Substitutions in a minibinder designed against maltose O-acetyltransferase

The target was maltose O-acetyltransferase from Bacteroidota, possibly a single domain of it.

Target sequence: MYFIYWVLLKATLSAGLHVINAAYRLRNCTKGRMVTVKGRLKIAAKGNIIIGNGCRIWSHIGTTQISAGPRATIEVGENTFINTGTIITSRKHIQIGKNCQIANQVIMMDDDFHDVTVRESKSGKDNIIIGDNVWIATRAVILKGVTIGEGAVVAAGSVVTKDVPAYTLVGGVPAKFIKTISQNNTIEN

Starting binder sequence: MEEKFEKLMSLLQDPNASIEEKHQALDEFMEDFRKDPNVSKQKVEDFYRLVKSYIARIAMARQ

Folding the sequences together gives this model.
């Protein structure tokens, strides 16, 4: 009884510290309720950064960086987890859905920072769009213009150069189809 | 401002720091935070209330 009370008390106080940290670290962002940040999160919000309710962002082992350029928008859907050392940098639009798990040291950049030498894309697609319930594993890289469908999984260390269909596991360099994933009813997510 | 924030966070989680020390660190940080031109007055005051509430919970738990 008392051991369980003590554990719950410590967890509550720790969560409170992470909520306070989020309020400060995300002070230049639009954030929802019950957002928590652990560690020293780096934010560059020249554009819009929008963090949904209940998101958890870790930056205590490796520094996580979220940077939106002057005309960019980065959106993170509710209850998404972003682990340490992850870099999300946008010059246009990066959208991450609800209930995603973004592991440590993931890289999402919708810009190759060749602003004087950038060739116009034939697709015209520069945005990164991540659906709901996506898992992006450790050290994966998501290149500009990629859409990752709902429920997809990107294996550790993958470089995703093309769209990933919903409920699909991909992996490798470049990432390729591995298998389809069993779909769940979205009611519980 | 960053240095004062880190001191505040350290004292908030320190079980040996007095309630008065925690309030003092908050007030010192708020002196800088209220002057930050990049943060709305509403967010600054909401932050203040958030931390005051947290300190109050610590004080009640010690009783």
């Amino acid at each position: 009884m008392y051991f369980i009370y003590w554990v719950l008390l410590k967890a509550t106080l720790s969560a409170g510290l992470h909520v306070i940290n989020a309020a400060y670290r995300l002070r230049n962002c639009t954030k929802g309720r019950m957002v928590t940040v652990k560690g020293r999160l780096k934010i560059a919000a020249k554009g819009n950064i929008i963090i949904g309710n209940g998101c958890r962002i870790w930056s205590h082992i490796g520094t996580t960086q979220i940077s939106a350029g002057p005309r960019a928008t980065i959106e993170v859907g509710e209850n998404t987890f972003i682990n340490t050392g992850t870099i999300i940098t946008s010059r246009k639009h990066i959208q991450i859905g609800k209930n995603c798990q973004i592991a440590n040291q993931v890289i999402m950049m919708d810009d190759d920072f060749h602003d004087v030498t950038v060739r116009e894309s034939k697709s015209g697609k520069d945005n990164i769009i991540i659906g709901d319930n996506v898992w992006i594993a450790t050290r994966a890289v998501i290149l500009k213009g990629v859409t990752i469908g709902e429920g997809a999984v990107v294996a550790a260390g993958s470089v995703v150069t093309k769209d990933v269909p919903a409920y699909t596991l991909v992996g490798g360099v470049p990432a390729k189809f591995i298998k389809t994933i069993s779909q769940n009813n979205t009611i519980e997510n | 401002m960053e240095e004062k924030f880190e001191k505040l966070m350290s004292l908030l989680q320190d079980p040996n720091a007095s309630i008065e020390e925690k309030h003092q660190a908050l007030d010192e940080f708020m002196e800088d935070f209220r002057k930050d031109p990049n943060v709305s007055k509403q967010k600054v005051e909401d932050f203040y209330r958030l931390v005051k509430s947290y300190i109050a919970r610590i004080a009640m738990a010690r009783q």

All structures were computer models of the binder with its target, and every binding outcome was predicted from them rather than measured.

In round 1, the binder substitution Asn38→Asp sent computed binding sharply down. Asn38, in a loop, had only grazed target Asn28, and the variant could not be placed reliably on the target. So faint a contact did not explain the loss, although the added negative charge may have been unfavorable there. The starting design remained the template.

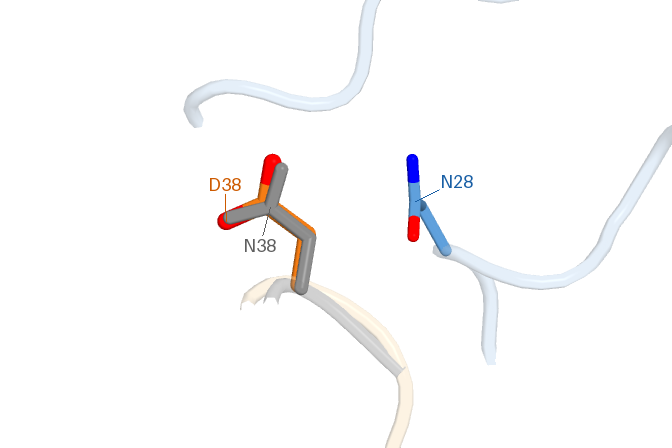
Asn38→Asp near target Asn28, with the old side chain in gray, the new one in orange and target residues in blue. These views use one predicted model apiece and draw its polar contacts as dashes; the text counts only contacts that most of the models share.

Round 2 combined Glu2→Leu and Glu6→Trp in helix 1 and left computed binding about level. Glu2 had hydrogen-bonded to target Tyr24 and formed a salt bridge with Arg25, while Glu6 had paired with target Arg25 and Arg40. Without these acids the binder docked differently, with Trp6 against target Arg139 and Gly157, and Leu2 brushing Gly157 and Val173. The result therefore said little about hydrophobic residues at the original site, and neither substitution was kept.

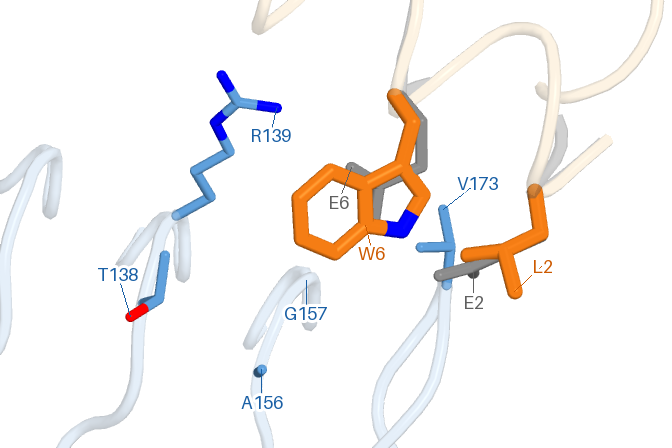
Glu2→Leu and Glu6→Trp near target Arg139, Gly157 and Val173, with the old binder superimposed on the new pose.

With Leu12→Tyr in round 3, the binder became far less likely to bind, by the model. Leu12 of helix 1 had rested against target Leu17, and the tyrosine variant had no dependable binding position. A larger ring bearing a hydroxyl may have fitted this aliphatic contact poorly. The template was unchanged.

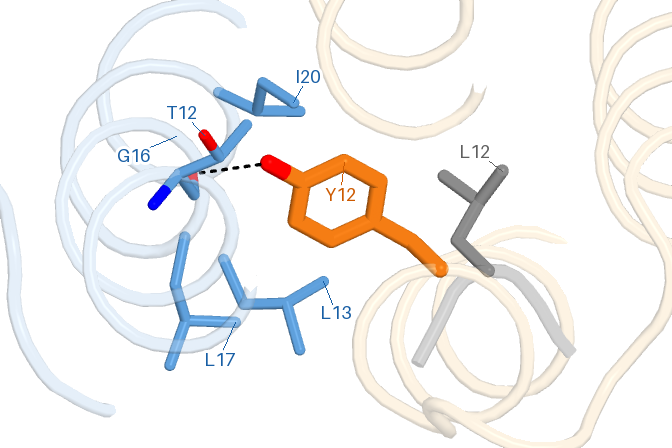
Leu12→Tyr beside target Leu13, Leu17 and Ile20.

Round 4 introduced Glu6→Tyr, Met9→Leu and Phe47→Leu, which together underperformed badly in silico and were discarded. In the template, Glu6 paired with target Arg25 and Arg40, Met9 lay against target Leu17 and Asn21, and Phe47 of helix 3 covered target Ile20 and Ala23. The variant yielded no credible complex. Lost charge pairing or altered hydrophobic fit could each have been responsible.

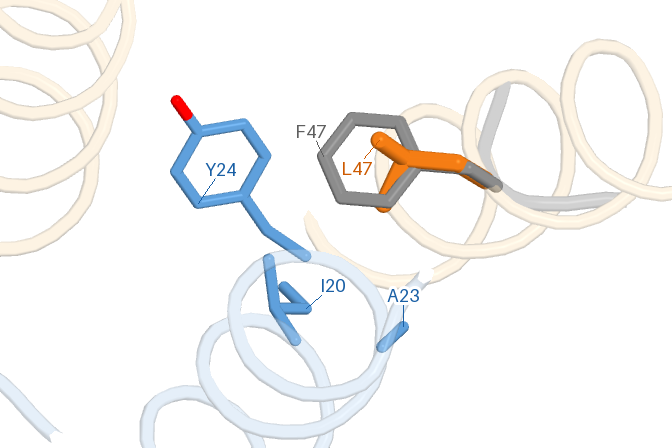
Phe47→Leu near target Ile20, Ala23 and Tyr24, with the variant superimposed on the earlier pose.

In round 5, Phe29→Leu lowered computed binding by a wide margin. Phe29 of helix 2 had met target Tyr24, and with leucine the binder's placement became uncertain. Leucine is also hydrophobic, so the loss suggested a need for the size or flat face of an aromatic ring. Phe29 stayed in the template.

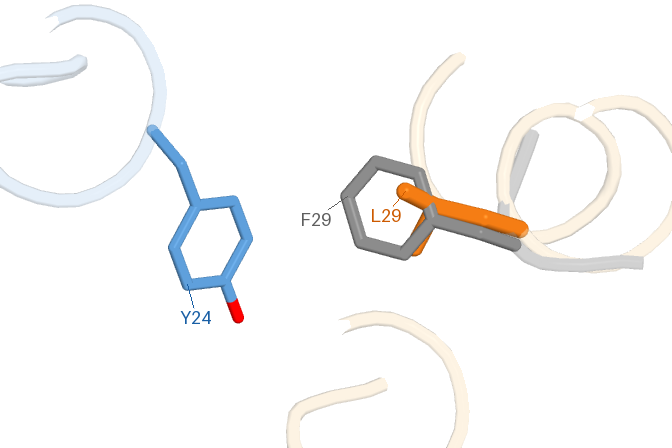
Phe29→Leu beside target Tyr24.

Glu6→Phe, Phe33→Leu and Phe47→Pro, tested in round 6, made binding much less likely by the model. They removed the salt bridges to target Arg25 and Arg40, the helix 2 ring lying against target Arg27, and the ring over target Ile20 and Ala23. Proline, which lacks a backbone amide hydrogen, may also have strained helix 3. No reliable complex emerged to separate these effects, and the set was dropped.

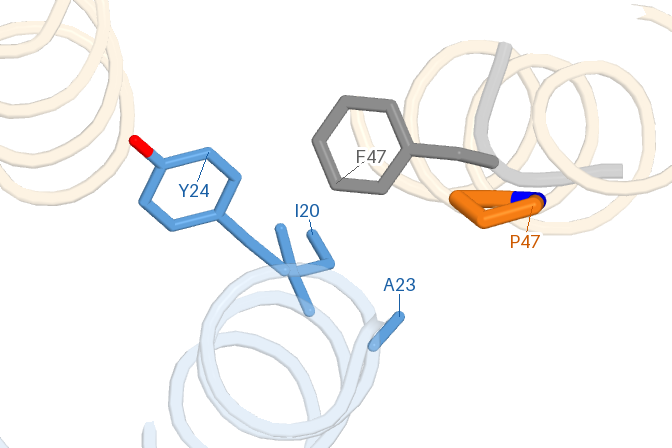
Phe47→Pro near target Ile20, Ala23 and Tyr24, with the variant overlaid on the earlier pose.

Round 7 paired Asn38→Asp with Val44→Ala, and computed binding fell steeply. Asn38 had been at the fringe of target Asn28, while Val44 of helix 3 had no consistent contact with the target. The variant's docking was unresolved. Since Asp38 alone had caused a large loss, the alanine evidently offered no rescue, but its own effect was unknown. Neither was retained.

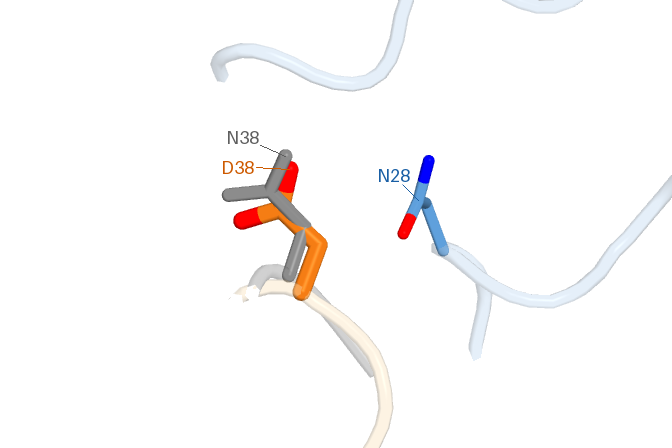
Asn38→Asp near target Asn28, with the variant overlaid on the earlier pose.

In round 8, a variant carrying Ile19→Leu, Asn38→Gly and Phe47→Leu strongly underperformed the template in silico. Binder Ile19, in helix 2, had not engaged the target, and Asn38 had done so only marginally. The model could not position the variant with confidence. Shrinking the side chain over target Ile20 and Ala23 was a plausible cause, as in round 4, but was not isolated. The template stood.

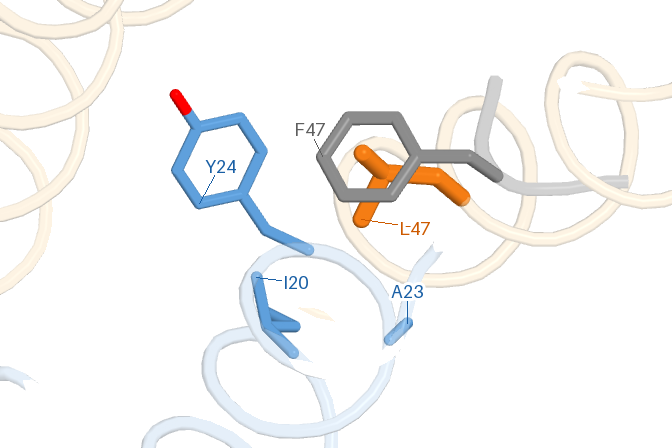
Phe47→Leu beside target Ile20, Ala23 and Tyr24.

Round 9 tested Ile58→Phe, and computed binding dropped markedly. Ile58, late in helix 3, had just reached target Leu13, and the variant found no well-supported position. The ring may have crowded this edge of the interface, though the slight original contact gave no clear explanation. Isoleucine was kept.

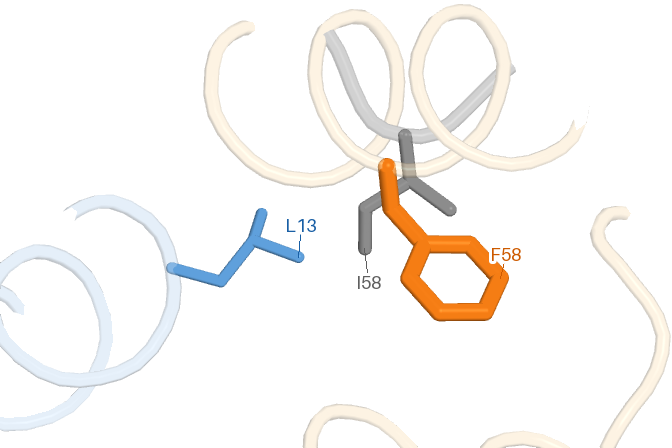
Ile58→Phe near target Leu13.

After Phe5→Met, Leu12→Trp and Phe47→Pro in round 10, the model rated the binder far less likely to bind. The binder shifted on the target. Position 5 moved from target Tyr24 and Arg25 to Asn21 and Tyr24, Trp12 reached target Leu13 as well as Leu17, and Pro47 met target Val19 and Ile20 in place of Ile20 and Ala23. Binder Leu8 gained target Leu17, binder Phe29 gained target Ile20, and Glu2 formed a hydrogen bond to target Tyr24 involving the backbone. However, binder Met9 lost target Leu17 and Asn21, and binder Gln13 lost Leu17. The new contacts apparently did not make up for the original fit, and the set was rejected.

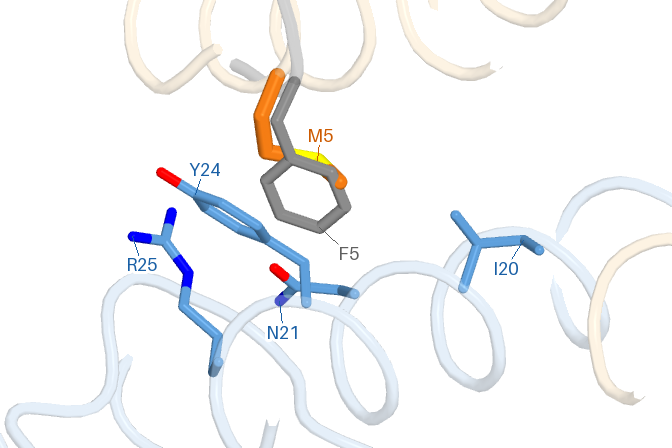
Phe5→Met near target Asn21, Tyr24 and Arg25, with the old binder superimposed on the new pose.

In round 11, Phe29→Trp outperformed the template in silico. Tryptophan preserved the contact with target Tyr24, and binder Met9 now also reached target Ile20. Together with the leucine result, this suggested that position 29 favored an aromatic ring, and that the larger ring may have adjusted nearby packing. This variant became the template.

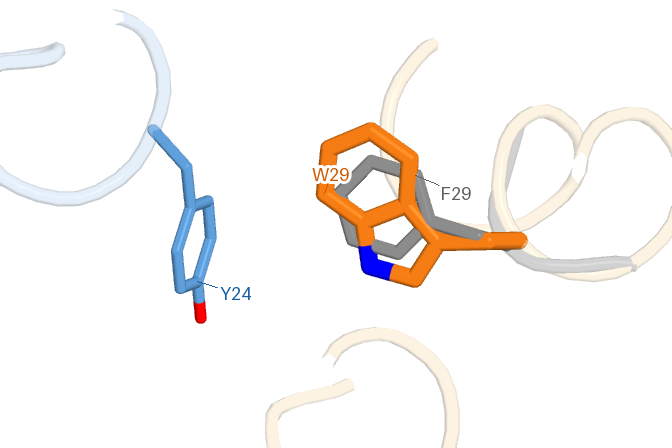
Phe29→Trp beside target Tyr24.

Glu6→Gln, in round 12, brought computed binding far down. Glutamine is close to glutamate in size but uncharged, and it only skimmed target Arg25 and Arg40, where Glu6 had formed salt bridges. Binder Glu2 picked up a salt bridge to Arg40 but lost its hydrogen bond to target Tyr24. The negative charge at position 6 thus appeared important in this binding mode, and it was retained.

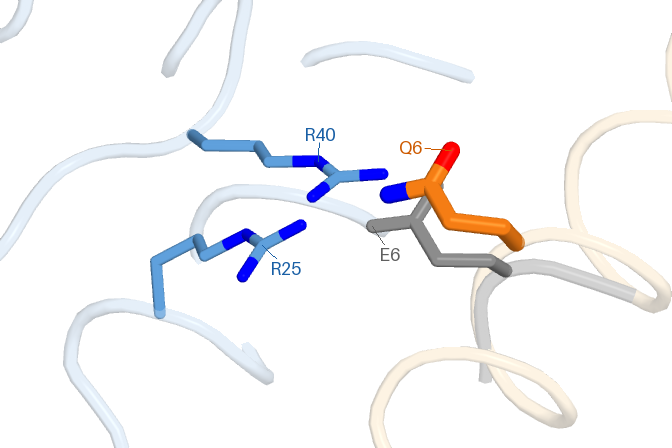
Glu6→Gln facing target Arg25 and Arg40.

Round 13 joined Val39→Leu with Leu50→Ala, and the pair underperformed heavily in silico. Val39, in a loop, had lain against target Arg27, and Leu50 of helix 3 against target Val19 and Ile20. The variant produced no trustworthy complex. Alanine may have left that hydrophobic patch uncovered, or the longer leucine may have crowded Arg27. Neither was carried forward.

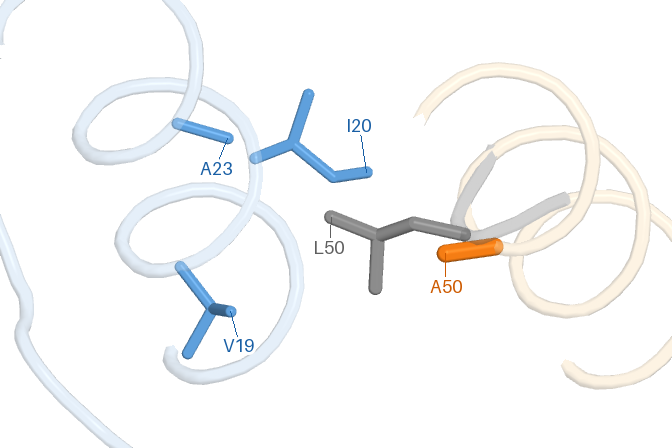
Leu50→Ala near target Val19, Ile20 and Ala23, with the variant superimposed on the earlier pose.

In round 14, Phe5→Leu, Phe47→Arg and Ala61→Lys left the binder much less likely to bind, by the model. Phe5 had contacted target Tyr24, Phe47 target Ile20 and Ala23, and Ala61, near the end of helix 3, target Leu9. No convincing placement was found. Positive charges facing nonpolar residues probably fitted poorly, although the loss of the ring at position 5 could also have contributed. The template was unaltered.

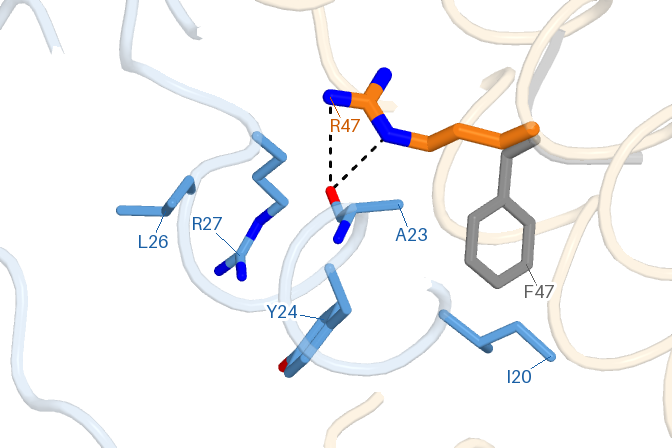
Phe47→Arg beside target Ile20, Ala23, Tyr24 and Arg27.

Round 15 made Arg49→Glu, Ser53→Arg and Arg57→Leu in helix 3, and computed binding went up. None of the original residues had a persistent target contact, and neither did Glu49 or Arg53. Leu57, however, settled against target Leu13, extending the hydrophobic interface. Glu49 and Arg53, about a helical turn apart, might also have stabilized the helix by charge pairing. Their separate contributions were not tested, and all three entered the template.

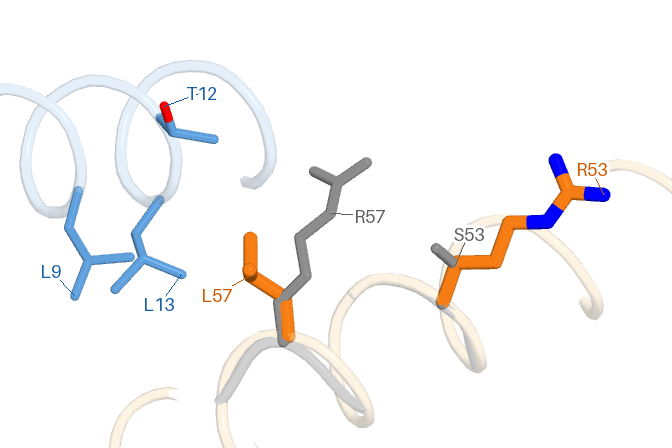
Arg57→Leu and Ser53→Arg near target Leu9, Thr12 and Leu13.

In round 16, Lys22→Met with Trp29→Phe outperformed that template in silico. Position 22, in helix 2, stayed clear of the target with either residue, and the restored Phe29 met target Tyr24 as tryptophan had. The contacts did not account for the gain, particularly as tryptophan had been preferred in round 11. Met22 may have acted within the binder, but it was not tested alone. Both substitutions were adopted.

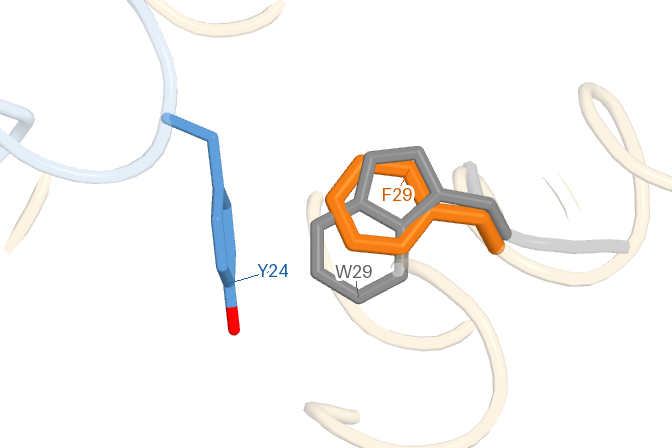
Trp29→Phe beside target Tyr24.

Round 17 combined Phe5→Asp and Phe47→Ile, and computed binding declined sharply. Where Phe5 had lain against target Tyr24 and Arg25, Asp5 touched and hydrogen-bonded to Tyr24 and formed a salt bridge with Arg25. Ile47 kept target Ala23 but no longer reached Ile20. Binder Glu6 and Phe33 gained packing with target Arg40 and Tyr24, respectively, while Met1 lost Tyr24 and Glu2 lost its bonds to Tyr24 and Arg25. Asp5 seemed to take over the partners of Glu2, so the binder gave up aromatic surface for little polar gain. The pair was not kept.

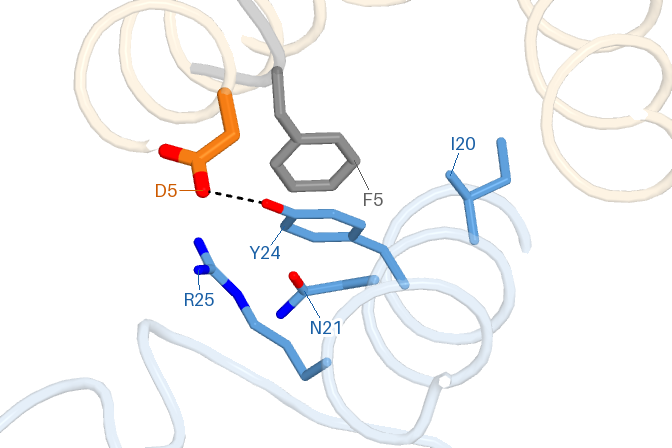
Phe5→Asp near target Asn21, Tyr24 and Arg25.

The best design was the template from round 16, which far outperformed the starting binder in silico and had a confidently modeled interface. It differed from the start by Lys22→Met, Arg49→Glu, Ser53→Arg and Arg57→Leu.

Final binder sequence: MEEKFEKLMSLLQDPNASIEEMHQALDEFMEDFRKDPNVSKQKVEDFYELVKRYIALIAMARQ

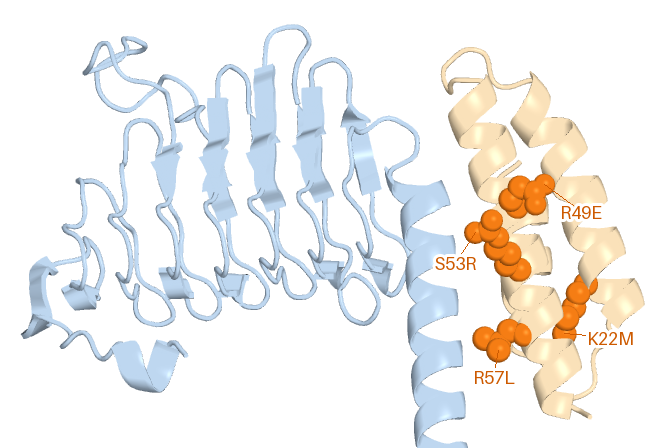
The final complex, with the target in pale blue, the binder in pale orange and side chains that differ from the start as orange spheres.

Overall, the predictions favored hydrophobic coverage of the target helix from Leu9 to Tyr24. Binder Met9 and Leu12 covered target Leu17, while Phe47, Leu50 and Val51 gathered around target Ile20. Binder Tyr54 lay across target Leu13, Gly16, Leu17 and Ile20 and hydrogen-bonded to the Leu13 backbone, and Leu57 and Ala61 extended the coverage along target Leu13 and Leu9. At target Tyr24, the favored designs had phenylalanine at position 5 and phenylalanine or tryptophan at position 29. They also placed acids opposite the target's arginines, with Glu2 at Arg25, Glu6 at Arg25 and Arg40, and Asp36 at Arg27. Binder Phe33 and Val39 flanked Arg27, and Lys43 bonded to the backbone of target Arg27 and Cys29. Several of these residues, including Asp36, Lys43, Val51 and Tyr54, were never varied, so their roles rested on modeled contacts alone.

The predictions argued against neutralizing Glu6 or placing tyrosine at position 12, leucine at 29, aspartate at 38 or phenylalanine at 58. Every variant that replaced Phe5 or Phe47 also fared much worse in silico, though always alongside other substitutions. The favored designs kept the aromatic and charged contacts intact, and the best added a leucine at the edge of the hydrophobic patch.